User: The target is the ribosome assembly RNA-binding protein YhbY from Syntrophobacteraceae.

Target sequence: MREARNGRSKGPWWQEGVDLSTLAWEPRPSGELTGKQRGYLKSLAHTLDPVVHIGQEGVTAAVVSEIRKQLLHHELIKVKWLGLSGEDGPKKAQARDLARTVGAHFVQLVGHMVVLYRAPDAGALEEGRAPKIPLPSAS

Starting nanobody, numbered sequentially along the chain: EVQLVESGGGQVETGGSLRLSCQASGSPFKSLTFAWFRQRPGKEREFVATISDGGDSTTYGSSVKGRFTISRDNAKSTVYLQMNSLKPEDTAVYYCYAVYNYDRSWGQGTQVTVSS

A model of the two together, with the target as the first chain:
Amino acid sequence: MREARNGRSKGPWWQEGVDLSTLAWEPRPSGELTGKQRGYLKSLAHTLDPVVHIGQEGVTAAVVSEIRKQLLHHELIKVKWLGLSGEDGPKKAQARDLARTVGAHFVQLVGHMVVLYRAPDAGALEEGRAPKIPLPSAS
Amino acid sequence: EVQLVESGGGQVETGGSLRLSCQASGSPFKSLTFAWFRQRPGKEREFVATISDGGDSTTYGSSVKGRFTISRDNAKSTVYLQMNSLKPEDTAVYYCYAVYNYDRSWGQGTQVTVSS
């Protein structure tokens, strides 16, 4: 990942010594999802089972790697974050930090479920790989 | 695995109407989220409309809003796209798209041609 650690977060969900800026993952998503795009992705995510569970060990390098693998494979995923607790504001902030850390758009937080989205990289699209989840046009 | 078969395409004059159908099989229809996409000549596949698994939430592309209506009939395992006030710009191959959990399926497409 080339994503620089711009974390406001230095807390229990980060493991000490994990430097996420050195993990290979390119390119970072650009721009924001529009409201229409976000609404569409939420509707698709309704029936998703979580494919990654973040347990008591928190967000480890292994968890980040697995989330990235699932994003590459599925583009839209649901992550169950059992340790995500507290009030809604802090929970949502942690979920957004996770999305930034793994190089994905934050779509939704419902209870302990974090919905993440990442489109195929530009290189893959140029090589003819179609998105598995085409988005509504930004308009 | 969900299998989708579109029908109802054809040739129609500007201002006319068509109703596309997408029959689904191979998974519980009530649990599927459906969308219609289209691919105009020389263009990328673009979003047209979507309907939630409960049928209570629909979203439309800006170029078709007010003219097209997506609906579902659970008893017939079928999703519809009613297309009114058709324009030459609506000429495309229309694809049905379904999502169940992490399974995503496309139909083979049906051609719609709108003549002036």
């Amino acid at each position: 990942m080339r994503e620089a650690r711009n974390g406001r977060s230095k807390g229990p969900w980060w493991q000490e010594g994990v430097d996420l800026s050195t993990l290979a993952w390119e390119p970072r998503p650009s721009g924001e999802l529009t409201g229409k795009q976000r609404g569409y992705l939420k509707s698709l995510a309704h029936t998703l089972d979580p494919v990654v569970h973040i347990g008591q060990e928190g967000v480890t390098a292994a968890v980040v790697s697995e989330i990235r693998k699932q994003l590459l494979h599925h583009e839209l995923i649901k992550v169950k974050w059992l340790g995500l607790s507290g009030e809604d504001g802090p929970k949502k902030a942690q979920a957004r930090d996770l999305a930034r850390t793994v190089g994905a758009h934050f779509v939704q937080l419902v209870g302990h479920m974090v919905v993440l989205y990442r489109a195929p990289d530009a290189g893959a699209l140029e090589e003819g790989r179609a998105p598995k989840i085409p988005l509504p046009s930004a308009s | 695995e969900v299998q989708l078969v579109e029908s109802g395409g054809g040739q129609v004059e500007t201002g006319g109407s068509l109703r596309l159908s997408c029959q689904a099989s191979g998974s519980p229809f009530k649990s599927l989220t459906f969308a219609w996409f289209r691919q105009r000549p020389g263009k990328e596949r673009e979003f047209v409309a979507t309907i939630s698994d409960g049928g209570d939430s629909t979203t439309y592309g800006s170029s078709v809003k007010g003219r097209f209506t997506i609906s579902r009939d659970n008893a017939k395992s079928t999703v519809y796209l009613q297309m009114n006030s058709l324009k030459p710009e609506d000429t495309a191959v229309y694809y049905c798209y379904a999502v169940y959990n992490y399974d995503r399926s496309w139909g083979q497409g049906t051609q719609v041609t709108v003549s002036s």

Advisor: Every structure and outcome here comes from computational prediction, with no binding measured.

User: What happens to affinity when Y100H/N101S is introduced into the binder's CDR3?

Advisor: Predicted affinity falls, and the starting design remains the running best. Binder Y100 only grazes target T47, but N101 hydrogen-bonds to target T47 and D49, including the D49 backbone. Serine's shorter reach may break part of that network, though the mutant has no reliable pose and neither edit can be blamed alone.

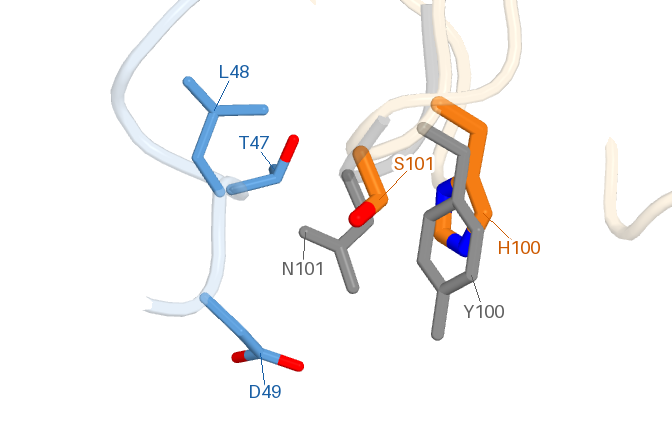
Y100H/N101S beside target T47, L48 and D49, with old side chains gray, new ones orange and target residues blue. The close-ups each come from a single predicted structure, whose polar contacts are dashed; some don't hold up in repeat predictions, and the text doesn't count them.

User: Does Y102W, also in CDR3, hurt binding?

Advisor: Yes, it hurts predicted binding. Binder Y102 nestles against target L48, V51, H74 and I77 and hydrogen-bonds to the backbone of D49 and K78. With tryptophan, the complex cannot be modelled confidently. The larger ring lacks a hydroxyl and probably suits this partly greasy, partly polar pocket less well.

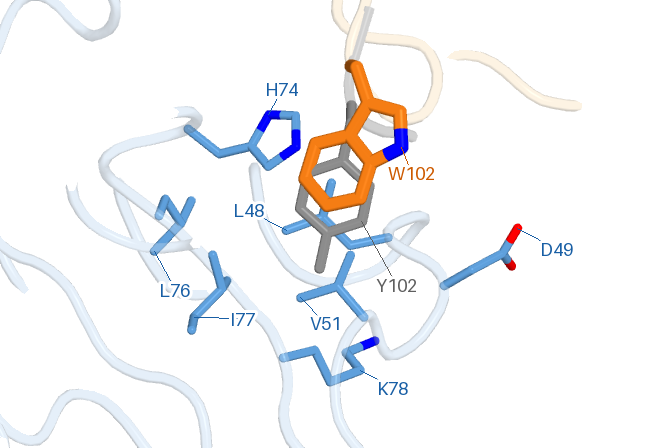
Y102W among target L48, D49, V51, H74, I77 and K78.

User: Would S57I/R104H make the binder lose its grip?

Advisor: No, its predicted grip tightens, and this becomes the running best. Position 57, in CDR2, has no lasting contact either way. In CDR3, H104 keeps the arginine's packing on target I133 but loses its hydrogen bonds to the H74 and L76 backbone, while binder Y97 gains packing on target P134. These contacts do not clearly explain the gain or assign it to either edit.

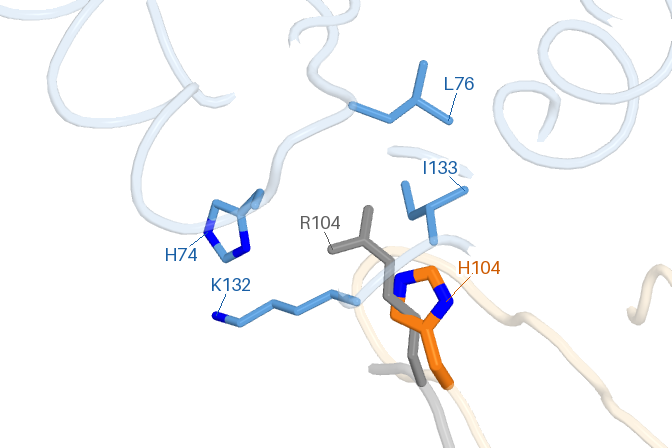
R104H near target H74, L76, K132 and I133.

User: Does binding get worse or better with Y102G/H104I?

Advisor: Far worse, by prediction, with no dependable pose. Glycine removes the whole ring that fills the pocket by target L48 and V51, and isoleucine replaces the histidine resting on target I133. The emptied pocket is the likelier cause, but the edits are not separated.

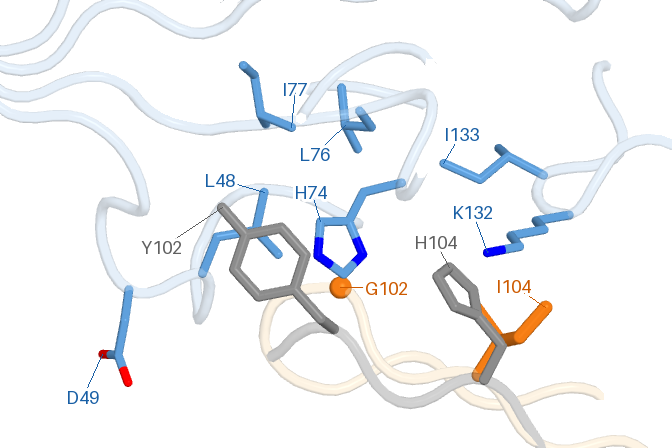
Y102G/H104I laid onto the earlier design's pose, near target L48, H74, I77 and I133.

User: Is S31K/Y102S expected to enhance or reduce affinity?

Advisor: It is expected to reduce it sharply, and the binder's placement becomes uncertain. Binder S31, in CDR1, only brushes target T47. Serine at 102 keeps a hydroxyl but has neither tyrosine's reach nor its packing surface, which plausibly matters more than the new lysine.

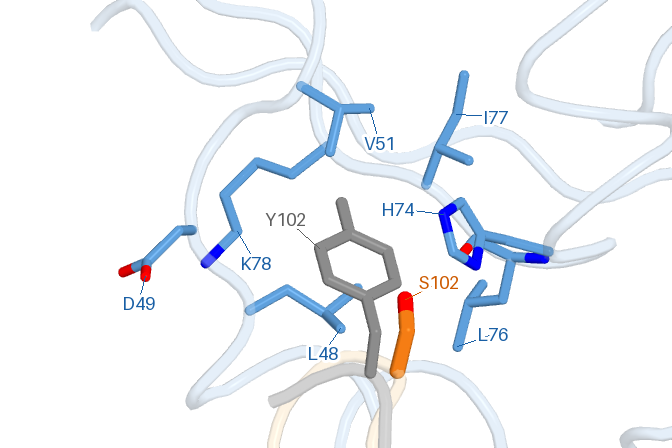
Y102S laid onto the earlier design's pose, among target L48, D49, V51, H74 and K78.

User: What consequence does D53G/Y100P have for binding?

Advisor: Predicted binding becomes much weaker, and no trustworthy pose emerges. In the running best, D53 of CDR2 hydrogen-bonds to and packs against target H46, while Y100 leans on target T47. Glycine removes the carboxylate, and proline restricts the CDR3 backbone close to Y102. Either could be responsible.

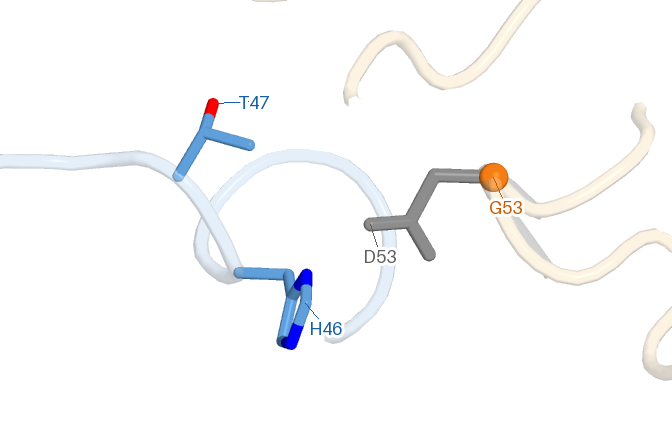
D53G laid onto the earlier design's pose, beside target H46 and T47.

User: What happens to affinity with A35R/T50A?

Advisor: Predicted affinity falls steeply, leaving no convincing pose. Binder A35 in CDR1 lightly touches target Y40, and T50 in CDR2 packs against the same helix residue. A long, charged arginine may crowd this spot, while alanine offers less surface than threonine. Their shares of the loss are unknown.

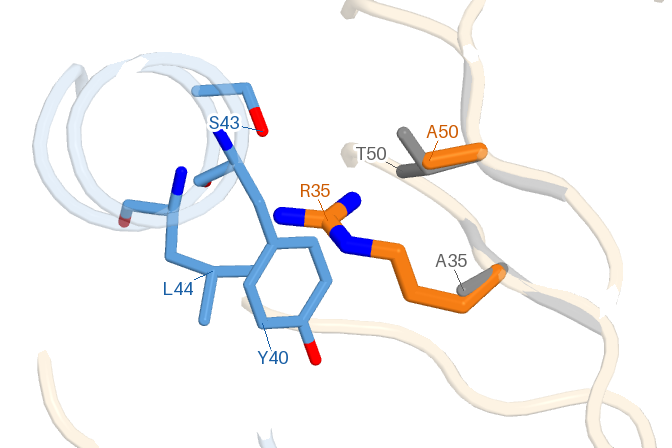
A35R/T50A laid onto the earlier design's pose, facing target Y40, S43 and L44.

User: Does G54D/V99F hurt binding?

Advisor: No, it is predicted to help, and the mutant becomes the running best. In CDR3, V99 reaches only target L44, whereas F99 spans L44, L48 and I133, so the ring appears to cover a hydrophobic patch more fully. In CDR2, D54 just brushes target H46, where glycine made no regular contact. Binder H104 also gains packing and a hydrogen bond at target K132. F99 is the more obvious explanation, though it is not tested alone.

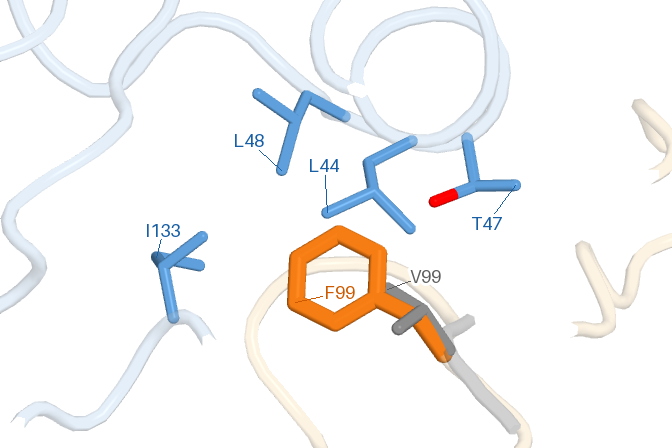
V99F among target L44, T47, L48 and I133.

User: Would K30S loosen the binder's grip?

Advisor: No, the predicted grip stays about the same, and the running best keeps K30. Neither lysine nor serine at this CDR1 position makes lasting contact with the target, which fits the indifference.

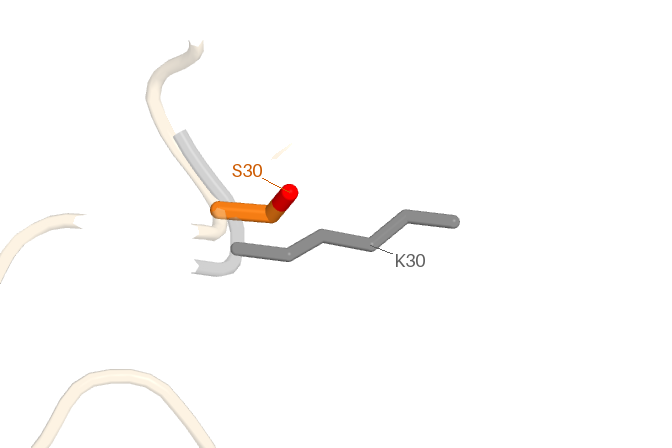
K30S, with no target residue close enough to be drawn.

User: Is binding worse or better with T50S/Y102L?

Advisor: Much worse, in the prediction, and the pose is unreliable. Serine trims a methyl from the threonine lying against target Y40. Leucine keeps position 102 hydrophobic but has no hydroxyl to offer the backbone of target D49 or K78. This pair alone cannot show which matters more.

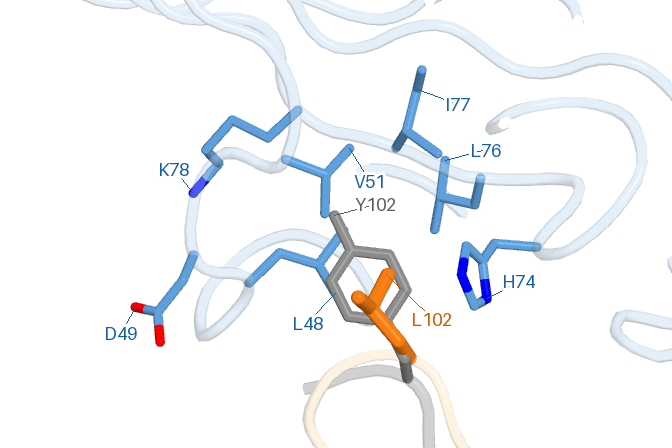
Y102L among target L48, D49, V51, H74, I77 and K78.

User: Should D54N/Y102L enhance or reduce affinity?

Advisor: It is expected to reduce it greatly, again without a credible pose. Asparagine removes the charge from a residue that only skims target H46, while leucine again replaces the pocket tyrosine. A similar loss with two different partners points toward Y102L.

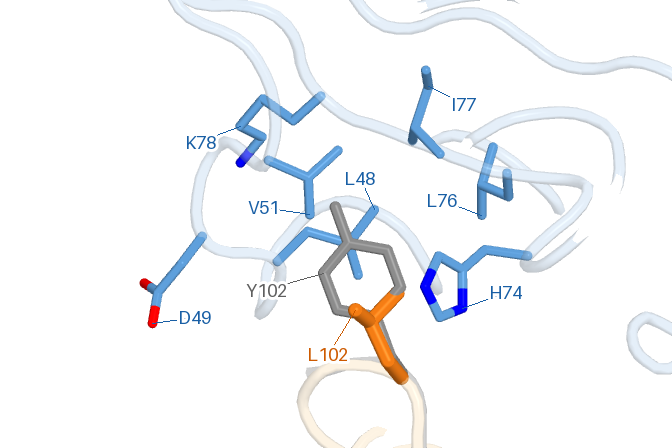
Y102L beside target L48, V51, H74, L76 and I77.

User: What does T33S/F99W do to binding?

Advisor: Predicted binding becomes weaker. In CDR1, S33 keeps the threonine's hydrogen bond to the target S43 backbone and its packing on L44, but stops packing on S43. W99 touches target L44, L48 and I133 as phenylalanine does and adds a hydrogen bond to the L44 backbone, and binder Y97 gains one to the target K132 backbone. The contacts do not account for the decline, although tryptophan may be too bulky here.

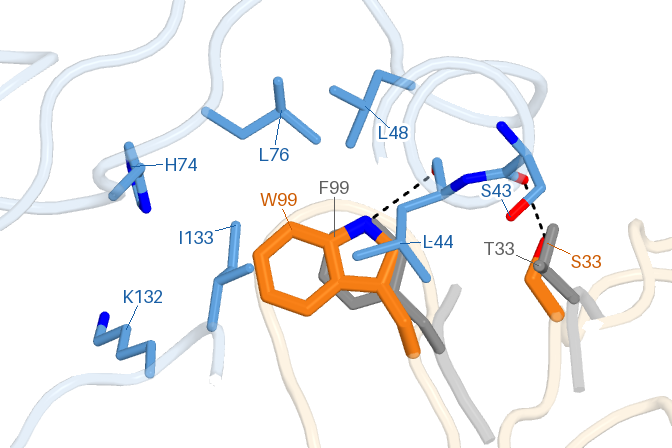
T33S/F99W near target S43, L44, L48 and I133.

User: What happens to affinity with Y100G?

Advisor: Predicted affinity rises greatly, making this the running best. Y100 packs on target T47, which glycine hardly touches. Elsewhere, binder D54 now packs on target H46 and Y97 hydrogen-bonds to the target K132 backbone, while H104 loses its own bond there and its packing on I133. That exchange hardly explains so large a gain. Glycine's flexibility may let CDR3 settle better, a freedom that histidine and proline would not give.

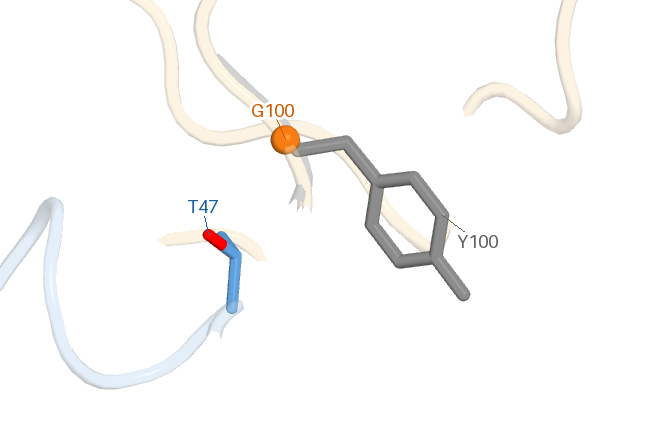
Y100G beside target T47.

User: Does D54S/F99Y hurt binding?

Advisor: No, predicted binding is essentially unchanged, so the running best stands. Y99 keeps the ring's three contacts and adds target L76, while S54 loses the contact with target H46. The backbone of binder Y60 gains a hydrogen bond to target K36, but binder F37, F47 and S52 lose packing on target Y40, K36 and S43, respectively. Gains and losses may cancel.

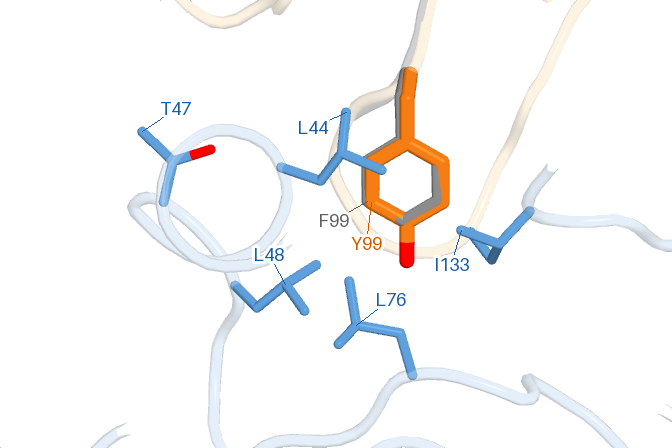
F99Y among target L44, L48, L76 and I133.

User: Would S52N, in CDR2, cost the binder grip?

Advisor: Yes, its predicted grip loosens. S52 sits against target S43, which asparagine scarcely touches. Binder T33, F37 and F47 also lose packing on target S43, Y40 and K36, respectively, although F99 gains L76. The larger side chain may nudge the binder away from this helix.

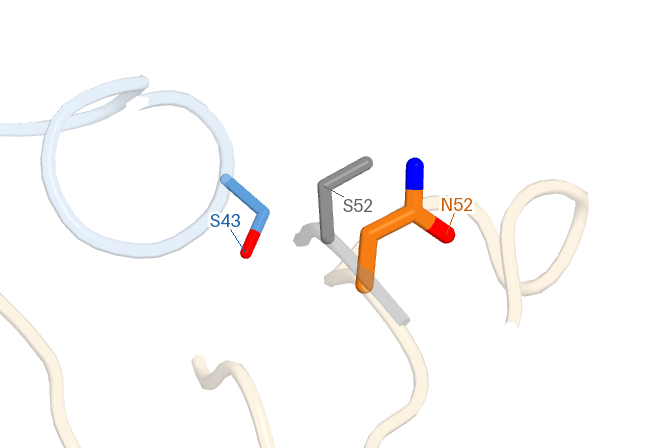
S52N beside target S43.

User: Is binding worse or better with Y102L alone?

Advisor: Far worse, according to the model. Leucine retains only the contact with target H74, losing L48, V51, I77 and both hydrogen bonds. Neighbouring binder N101 also loses its backbone bond to target T47. This edit suffices for a large loss, suggesting that the pocket needs tyrosine's shape and hydroxyl rather than hydrophobicity alone.

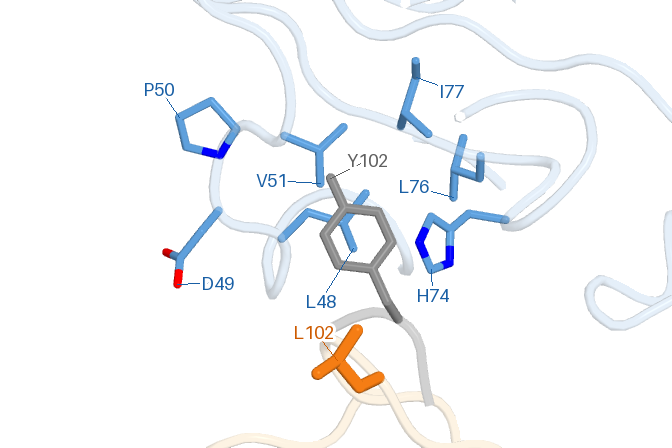
Y102L among target L48, D49, V51, H74 and I77.

User: Is T33A/I57S expected to enhance or reduce affinity?

Advisor: It is expected to enhance it, and this becomes the running best. A33 keeps the packing on target L44 but gives up threonine's hydrogen bond and packing at S43. I57, which by now rests on target S43, reverts to a serine that only grazes it. Binder Y97 gains packing on target L44. Less bulk may let the binder sit closer to the helix, but serine at 33 was part of a weaker mutant, and neither edit is isolated.

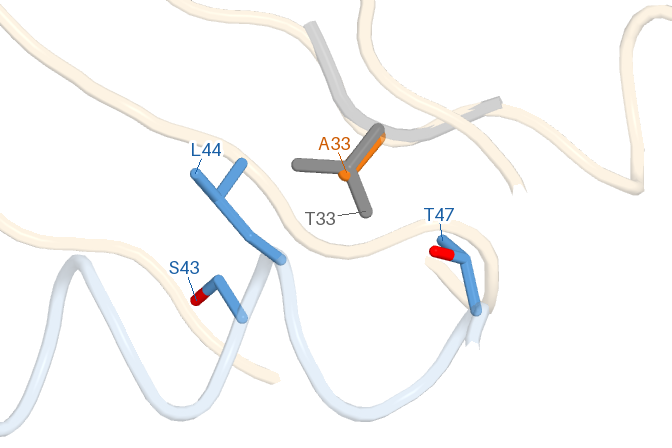
T33A near target S43, L44 and T47.

User: Which design is best overall?

Advisor: That last mutant, which carries T33A/G54D/V99F/Y100G/R104H, with position 57 back to serine. It is predicted to bind far better than the start, with a confidently modelled interface.

Final sequence: EVQLVESGGGQVETGGSLRLSCQASGSPFKSLAFAWFRQRPGKEREFVATISDDGDSTTYGSSVKGRFTISRDNAKSTVYLQMNSLKPEDTAVYYCYAFGNYDHSWGQGTQVTVSS

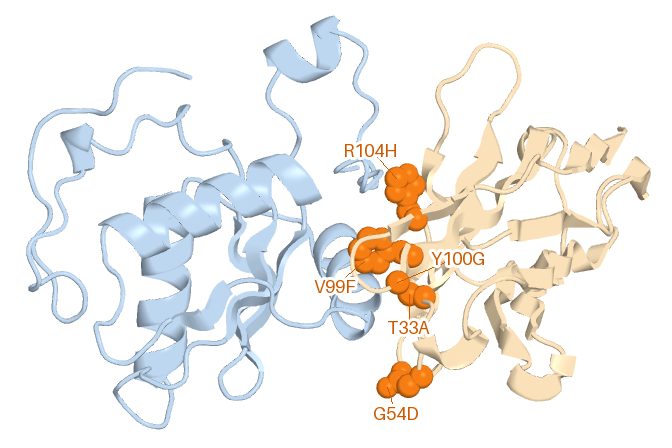
The whole final complex, with the target pale blue, the binder pale orange and side chains that differ from the start as orange spheres.

User: What does this target want from a binder?

Advisor: Above all, the predictions favor tyrosine at binder position 102, packing against target L48, V51, H74 and I77 and bonding to the D49 and K78 backbone. Every mutant replacing it fares worse. Beside it, they favor glycine at 100, with N101 bonding to target T47 and D49, and a single aromatic ring at 99 over target L44, L48 and I133.

Along the target's helix, the favored design sets small side chains, A33, T50 and S52, against L44, Y40 and S43, with D53 and D54 at H46. Binder F37, F47, Y97 and W106 supply aromatic packing around target Y40, P134 and P136, and H104 rests on target K132.

The predictions argue against replacing Y102 or putting asparagine at 52. Less certainly, since these edits come in pairs, they discourage arginine at 35, tryptophan at 99, proline at 100 and trimming T50, D53 or N101. Extra hydrogen bonds alone do not ensure better predicted binding.